# Nanobody design review: a Paenibacillus response regulator

The target is a response regulator transcription factor from Paenibacillus, possibly a single domain of it: MRVGIVDDQQLVRHGFITLLTDKEDMEVVGEASDGREAVLLADRACPHALLMDVQMPEYSGIDATREILATCRTARLSF

The starting binder is a nanobody, numbered sequentially along its chain: EVQLQASGGGLVQPGGSLRLSCAASGITVSRATMSWYRQAPGKQREVVATISRDGKPGYQDSVEGRFTISRDMAKNTVYLQMNSLKPEDTAVYFCNALDFTPTYRNYWGQGTQVTVSS

Predicted starting complex, target first:
Amino acid sequence: MRVGIVDDQQLVRHGFITLLTDKEDMEVVGEASDGREAVLLADRACPHALLMDVQMPEYSGIDATREILATCRTARLSF
Amino acid sequence: EVQLQASGGGLVQPGGSLRLSCAASGITVSRATMSWYRQAPGKQREVVATISRDGKPGYQDSVEGRFTISRDMAKNTVYLQMNSLKPEDTAVYFCNALDFTPTYRNYWGQGTQVTVSS
């Protein structure tokens, strides 16, 4: 399962990436620190899921969600 | 072959200091996100400190202000300076390299024991 990680906190983001990378059925395909980077990641890699921190529902975060779902039909957003 | 050699653990009294070292081979420490993890008996492994490829550090709340992660590019080595050590810091400490090519890969060092006891 190909996943992207979105979180503005480096320690948390890299902790998740490390955890998921140790799992044999998971492939981390990128990371992003905000909604704009998340859209670019989705466009480039079209992961099966994006794990996003909903505690930051910025304007760009909401717009990023809409654009990701419009661009990548199989993307699953987890908040 | 990537190898991470962690060292510098030991027994220290509360309030003491230790410096952990992680010598890397097969990878350049500036190419990866380098981290220190620890695992106490009966607990899950947890991230303690991280340093990104651009040199920005991050710390777990319980160690911020006491621990400092750094790296030496000439020696290809990552350090964890641990000051004001407490009994709850007792754990096996692991060095980790998170590298991207084109998917992320973890490389783990062997653990080094840190024991804080009077």

All structures and effects described here come from computation, not from experiment.

## Step 1: T50N and P102G

The binder receives T50N in CDR2 and P102G in CDR3. The starting nanobody cannot be placed reliably, so the old contacts are unknown.

The pair is predicted to stabilize the complex, and this variant becomes the working design. N50 hydrogen-bonds to target Q10 and rests against L11, while G102 makes no lasting contact. The amide may anchor CDR2 and glycine may free CDR3, but their contributions cannot be separated.

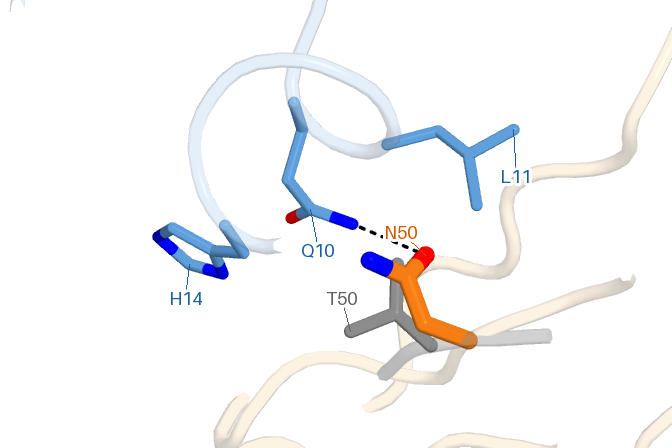
T50N near target Q10, L11 and H14, with the old side chain gray, the new one orange and target residues blue. Each close-up shows one of several predicted models, with close polar atoms joined by dashes; a bond that most other predictions lack is treated as absent in the text.

## Step 2: S52R, Y104I and N106D

Binder S52 in CDR2 grazes target Q10. In CDR3, Y104 lies against target I17, V28 and G30 and hydrogen-bonds to E31, while N106 hydrogen-bonds to D22 and the T18 backbone.

The variant ranks far lower and is dropped, with no dependable binding mode. Isoleucine probably cannot cover the ring's footprint, and D106 would bring a negative charge toward target D22.

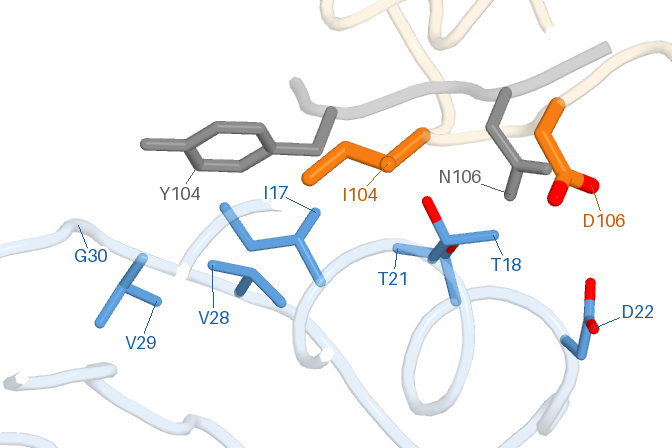
Y104I and N106D with target I17, T18, T21, D22, V28, V29 and G30.

## Step 3: K56N and Y104E

Binder K56 in CDR2 only brushes target Q10, while Y104 covers the patch around I17 and V28.

These substitutions are computed to be unfavorable and are not kept. The nanobody's placement becomes uncertain, plausibly because glutamate suits neither a nonpolar patch nor the neighboring target E31.

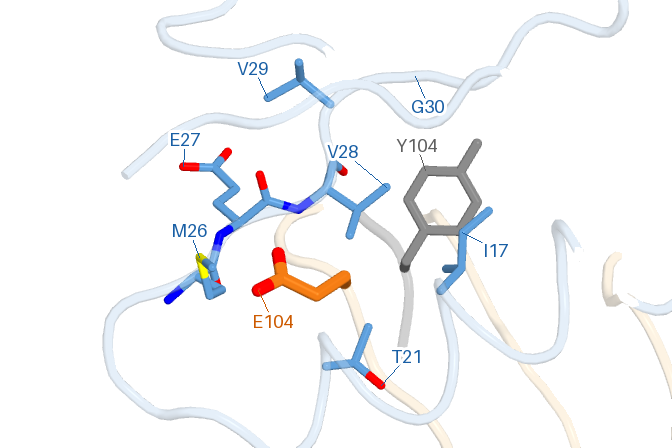
Y104E with target I17, T21 and M26 through G30.

## Step 4: F100S and Y104K

Both substitutions replace CDR3 rings: F100 leans on target H14, and Y104 on the I17 and V28 patch.

The combination is predicted to destabilize the complex and is set aside. No clear binding mode emerges. Lysine could in principle pair with target E31, but losing the aromatic surfaces may cost more.

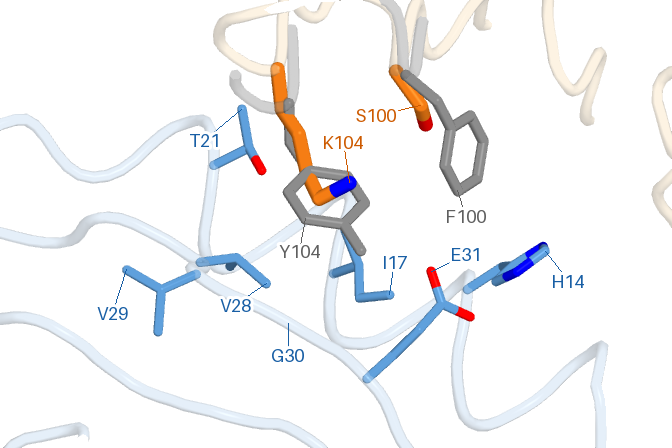
Y104K and F100S with target H14, I17, T21 and V28 through E31.

## Step 5: N50H and Y59F

In CDR2, N50 hydrogen-bonds to target Q10 and contacts L11, which Y59 just reaches.

This variant ranks lower, so the working design stands. Its position on the target is unresolved. Histidine may be too bulky to reproduce the asparagine's bond, though losing the Y59 hydroxyl could also matter.

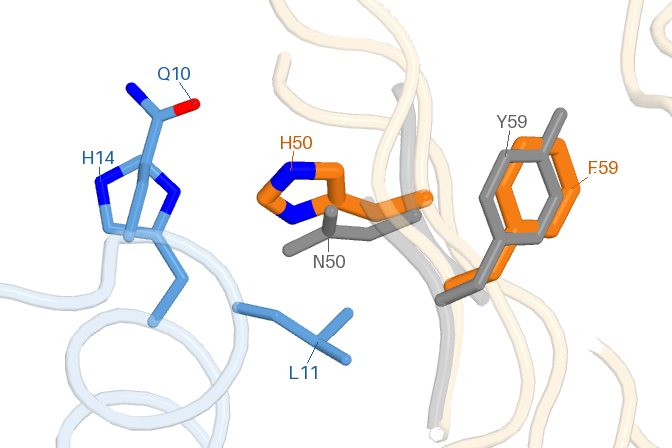
N50H and Y59F with target Q10, L11 and H14.

## Step 6: D54E and G58A

Both sites are in CDR2, where D54 has no regular target partner and G58 skims target L11.

The pair is predicted to be advantageous and is carried forward. A58 sits against target Q10 and L11, while E54 stays unengaged. New hydrogen bonds join binder N50 to the Q10 backbone and the K56 backbone to Q10. Binder N106 reaches T21, and F100 leaves H14. The added methyl plausibly fills a small gap, although it is not tested alone.

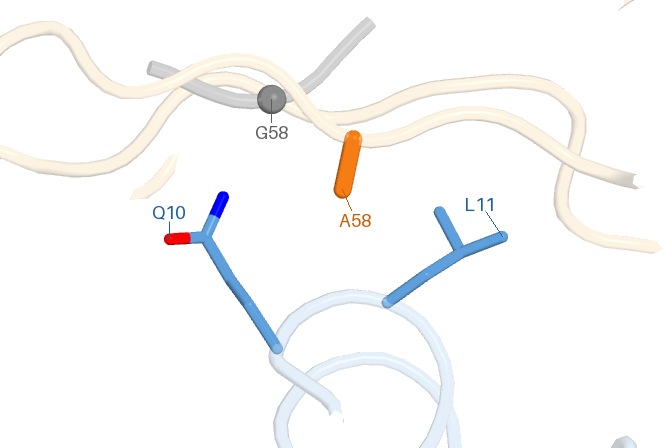
G58A with target Q10 and L11.

## Step 7: R31S and Y104F

Binder R31 in CDR1 makes no persistent target contact. Y104 now rests on target I17 and V28 and still hydrogen-bonds to E31.

The result is computed to be unfavorable, and neither substitution is kept. F104 contacts I17, V28 and G30 but cannot make the hydroxyl's bond, and S31 finds no partner. The lost bond may be uncompensated here, or R31 may matter indirectly.

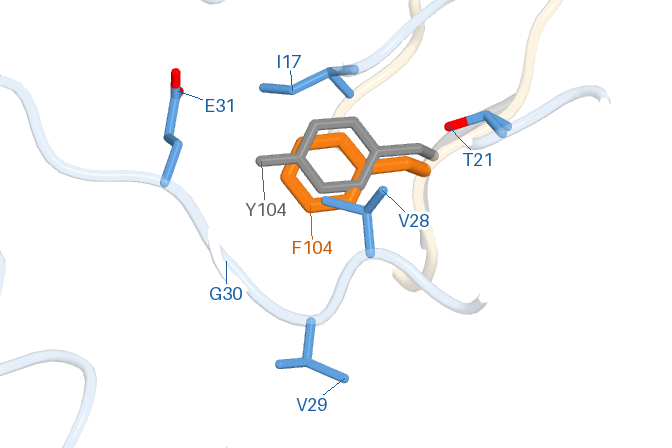
Y104F with target I17, T21 and V28 through E31.

## Step 8: S52D and N96D

Two marginal contacts become acidic: binder S52 lies at the edge of target Q10, and N96 in CDR3 at the edge of T18.

The variant ranks lower and is discarded. D52 presses closer to Q10, D96 remains peripheral, and binder T103 and Y104 gain contacts along the target's E27 and V28 strand. However, T33 loses its hydrogen bond to H14, and N50 and N106 lose theirs to the target backbone. The gains on the strand seem to come at the helix's expense.

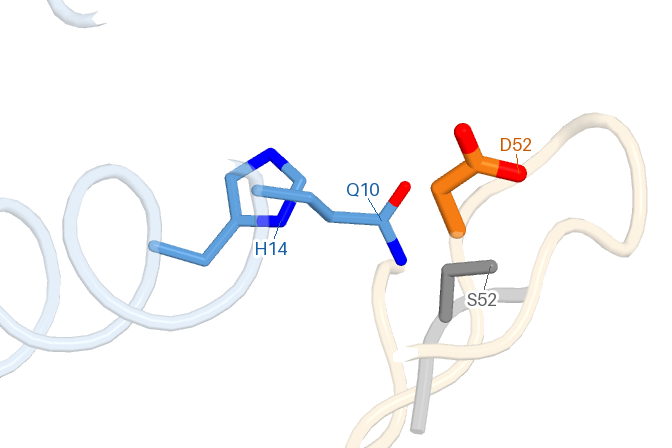
S52D with target Q10 and H14.

## Step 9: A58K and L98E

Binder A58 fits against target Q10 and L11, and L98 in CDR3 against H14 and I17.

The substitutions are predicted to be severely damaging and are rejected. The nanobody no longer has a reliable placement. Each puts a charge into a nonpolar contact, where shedding water is probably costly.

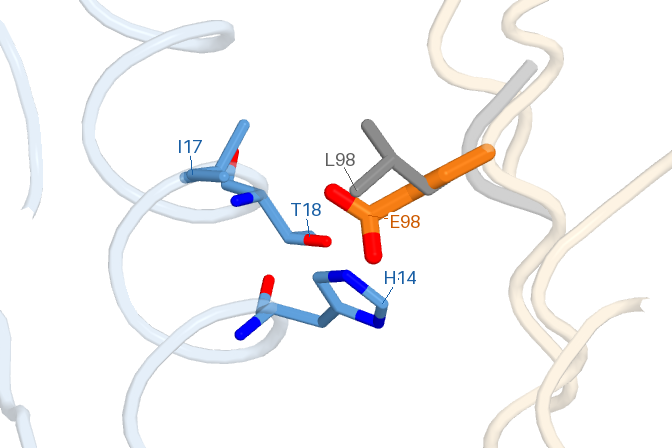
L98E, overlaid on the working design's pose, with target H14, I17 and T18.

## Step 10: N50I and S52W

Binder N50 hydrogen-bonds to both the side chain and backbone of target Q10 and contacts L11. S52 sits at the fringe of Q10.

This pair ranks far below the working design, which is retained. No convincing binding mode remains. Isoleucine cannot supply the amide's bonds, and tryptophan may crowd the target helix.

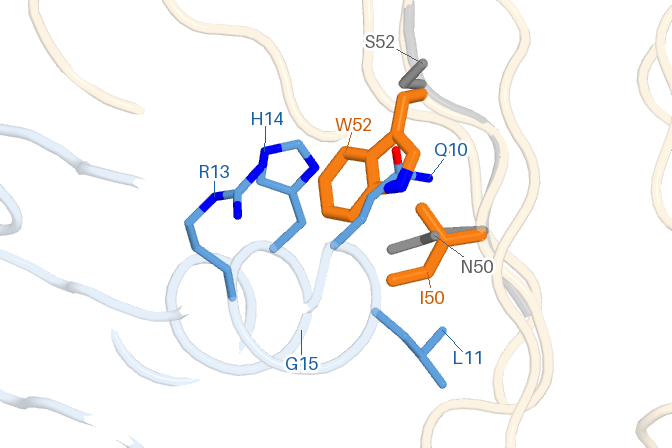
N50I and S52W, overlaid on the working design's pose, with target Q10, L11, R13, H14 and G15.

## Step 11: R53T, K56T and Y104F

In CDR2, R53 has no consistent target partner, and K56 bonds to target Q10 through its backbone. Y104 holds its hydrogen bond to target E31.

Together the substitutions are predicted to destabilize the complex, and they are not adopted. T53 is unengaged, T56 preserves the backbone bond, and F104 adds G30 while giving up the E31 bond. Binder F100 regains H14, but N106 loses T21 and its bond to the T18 backbone. The lost hydrogen bonds may outweigh the extra packing.

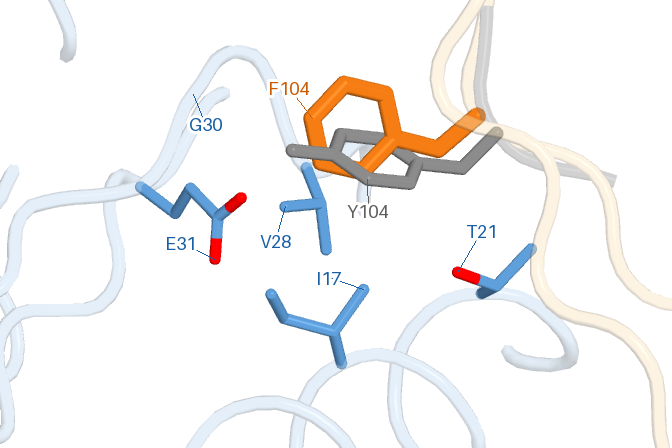
Y104F with target I17, T21, V28, G30 and E31.

## Step 12: T33A, T103H and Y104F

Binder T33 in CDR1 touches and hydrogen-bonds to target H14. T103 in CDR3 has no stable contact, and Y104 engages I17, V28 and E31.

The set is computed to be favorable and becomes the working design. A33 still touches H14, which now bonds to binder N50. H103 lies against target E27 and V29, while F104 covers I17, V28, G30 and E31 and pairs backbone to backbone with V28. Binder R53 forms a salt bridge with E31, and F100 reaches V29. Binder Y37 leaves T18, and N50 and N106 lose their bonds to the target backbone.

Since Y104F also appears in lower-ranking variants, its value probably depends on its companions, which may help seat CDR3 along the strand.

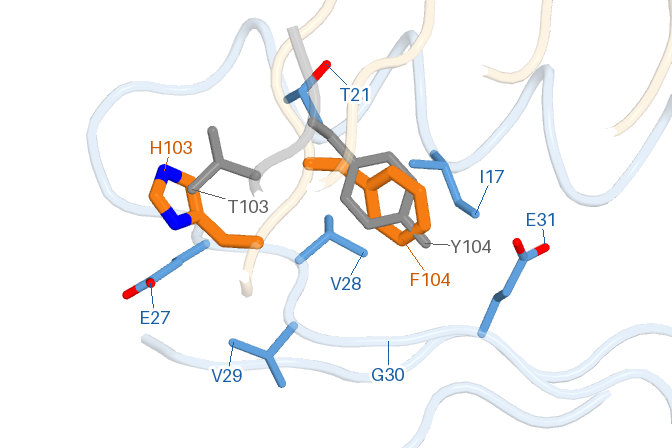
Y104F and T103H with target I17, T21 and E27 through E31.

## Step 13: Y59K and L98I

Binder Y59 makes glancing contact with target L11, and L98 nestles against H14 and I17.

The variant ranks lower and is not carried forward. Both new residues keep the same partners. Binder F100 shifts from V29 to E31, H103 bonds to E27, and F104 reaches V29. These contacts do not explain the decline.

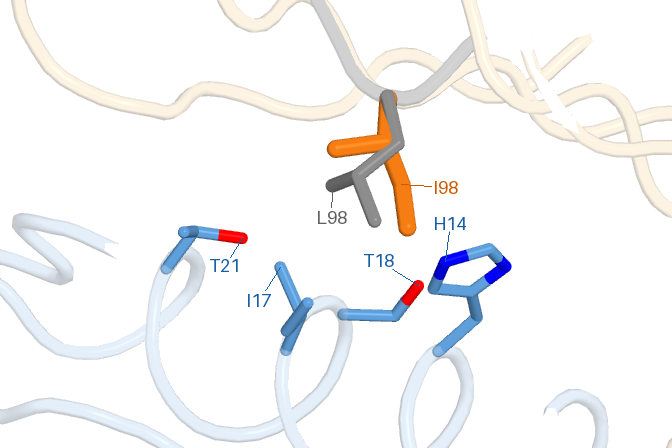
L98I with target H14, I17, T18 and T21.

## Step 14: R53T, K56N and F104Y

Binder R53 pairs with target E31, the K56 backbone bonds to Q10, and the F104 backbone bonds to V28.

A large destabilization of the complex is predicted, so the working design stays. T53 loses the salt bridge, and N56 keeps the backbone bond. Y104 bonds to E31 again but loses the V28 pairing, while binder F100 moves from V29 to H14. The hydroxyl may pull CDR3 out of register with the strand, though the other substitutions could contribute.

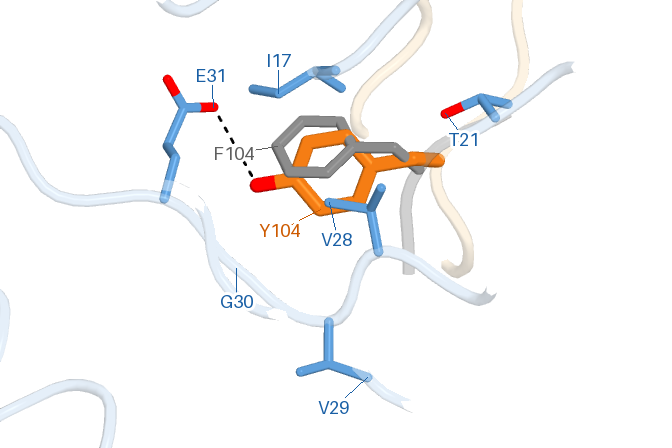
F104Y with target I17, T21 and V28 through E31.

## Step 15: A33L, Y59I and F100R

Binder A33 contacts target H14, Y59 lightly meets L11, and F100 rests on V29.

This combination is predicted to be highly damaging and is dropped. L33 and I59 keep their partners, but R100 only grazes E31. Binder Y37 gains contacts with G15, T18 and L19, whereas N50 and L98 lose H14 and the R53 salt bridge breaks. The larger leucine may displace the binder around H14, and arginine gives up the ring's nonpolar contact.

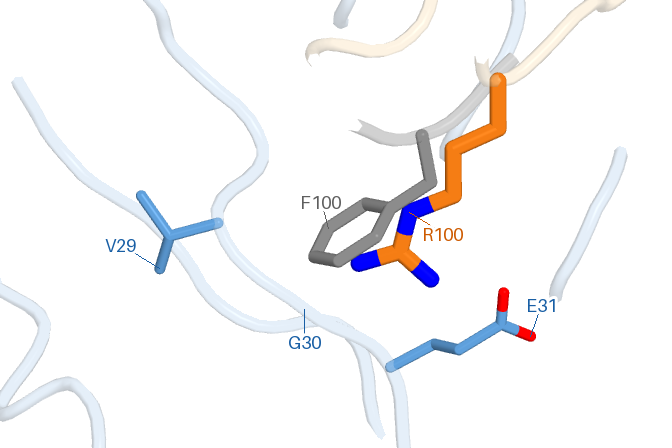
F100R with target V29, G30 and E31.

## Step 16: R53T and D99R

Binder R53 forms the salt bridge with target E31, and D99 in CDR3 has no lasting target contact.

The pair ranks higher and joins the working design. Neither new residue engages the target consistently. Framework W108 gains contact with target T18, and binder N106 loses a hydrogen bond to T21. The salt bridge appears dispensable here. Replacing an acid with a base may suit this acidic target surface, but the direct contacts do not account for the gain.

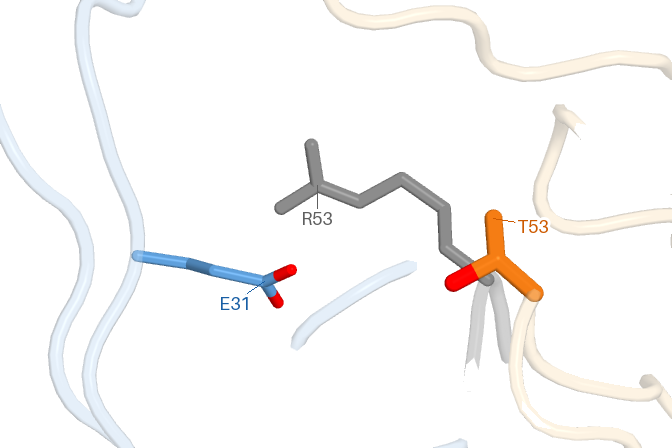
R53T with target E31.

## Step 17: F100R, G102S and R105D

All these sites lie in CDR3. F100 rests on target V29, G102 skirts V29, and R105 just reaches T21.

The variant is computed to be strongly unfavorable and is rejected. R100 approaches the like-charged target R44, S102 makes no steady contact, and D105 stays marginal. Binder H103 leaves E27, and F104 loses its backbone bond to V28. Repulsion and a changed loop shape may together loosen CDR3 from the strand.

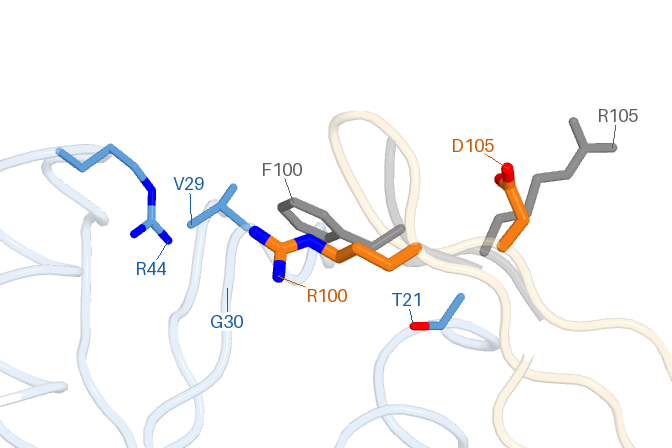
F100R and R105D with target T21, V29, G30 and R44.

## The final design and what the target wants

The best design overall, from step 16, carries T33A, T50N, R53T, D54E, G58A, D99R, P102G, T103H and Y104F. It ranks far above the start, with moderate confidence in its predicted interface.

Final sequence: EVQLQASGGGLVQPGGSLRLSCAASGITVSRAAMSWYRQAPGKQREVVANISTEGKPAYQDSVEGRFTISRDMAKNTVYLQMNSLKPEDTAVYFCNALRFTGHFRNYWGQGTQVTVSS

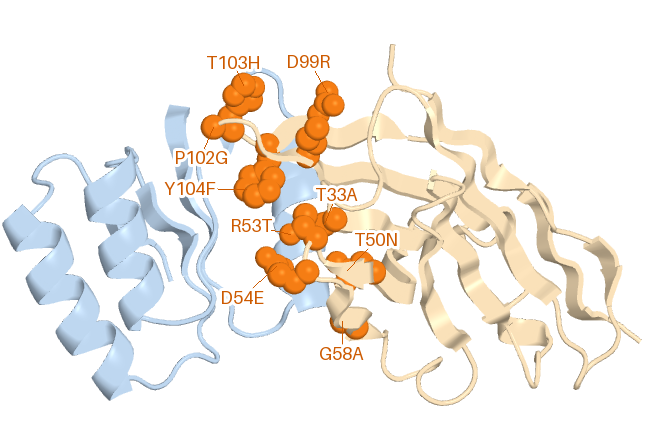
The final complex, with the target pale blue, the binder pale orange and side chains that differ from the start as orange spheres.

The predictions favor a binder that spans the target's helix and adjacent strand. On the helix, they favor an amide at binder position 50 to bond with target Q10 and H14, and small side chains at 33 and 58. Binder V47 adds contact with L11, and position 56 bonds to Q10 through its backbone. Binder L98 covers H14 and I17, while N106 and W108 meet T18, with N106 also bonding to D22.

Along the strand, they favor an aromatic ring at binder position 104, with phenylalanine preferred alongside A33 and H103, where its backbone pairs with target V28. Binder H103 against E27 and F100 against V29 complete this edge.

The predictions argue against charges at binder positions 58, 98, 100 and 104, an acid at 106, bulk at 33 and 52, and replacing N50. Because every step combines substitutions, these preferences for individual positions remain inferences.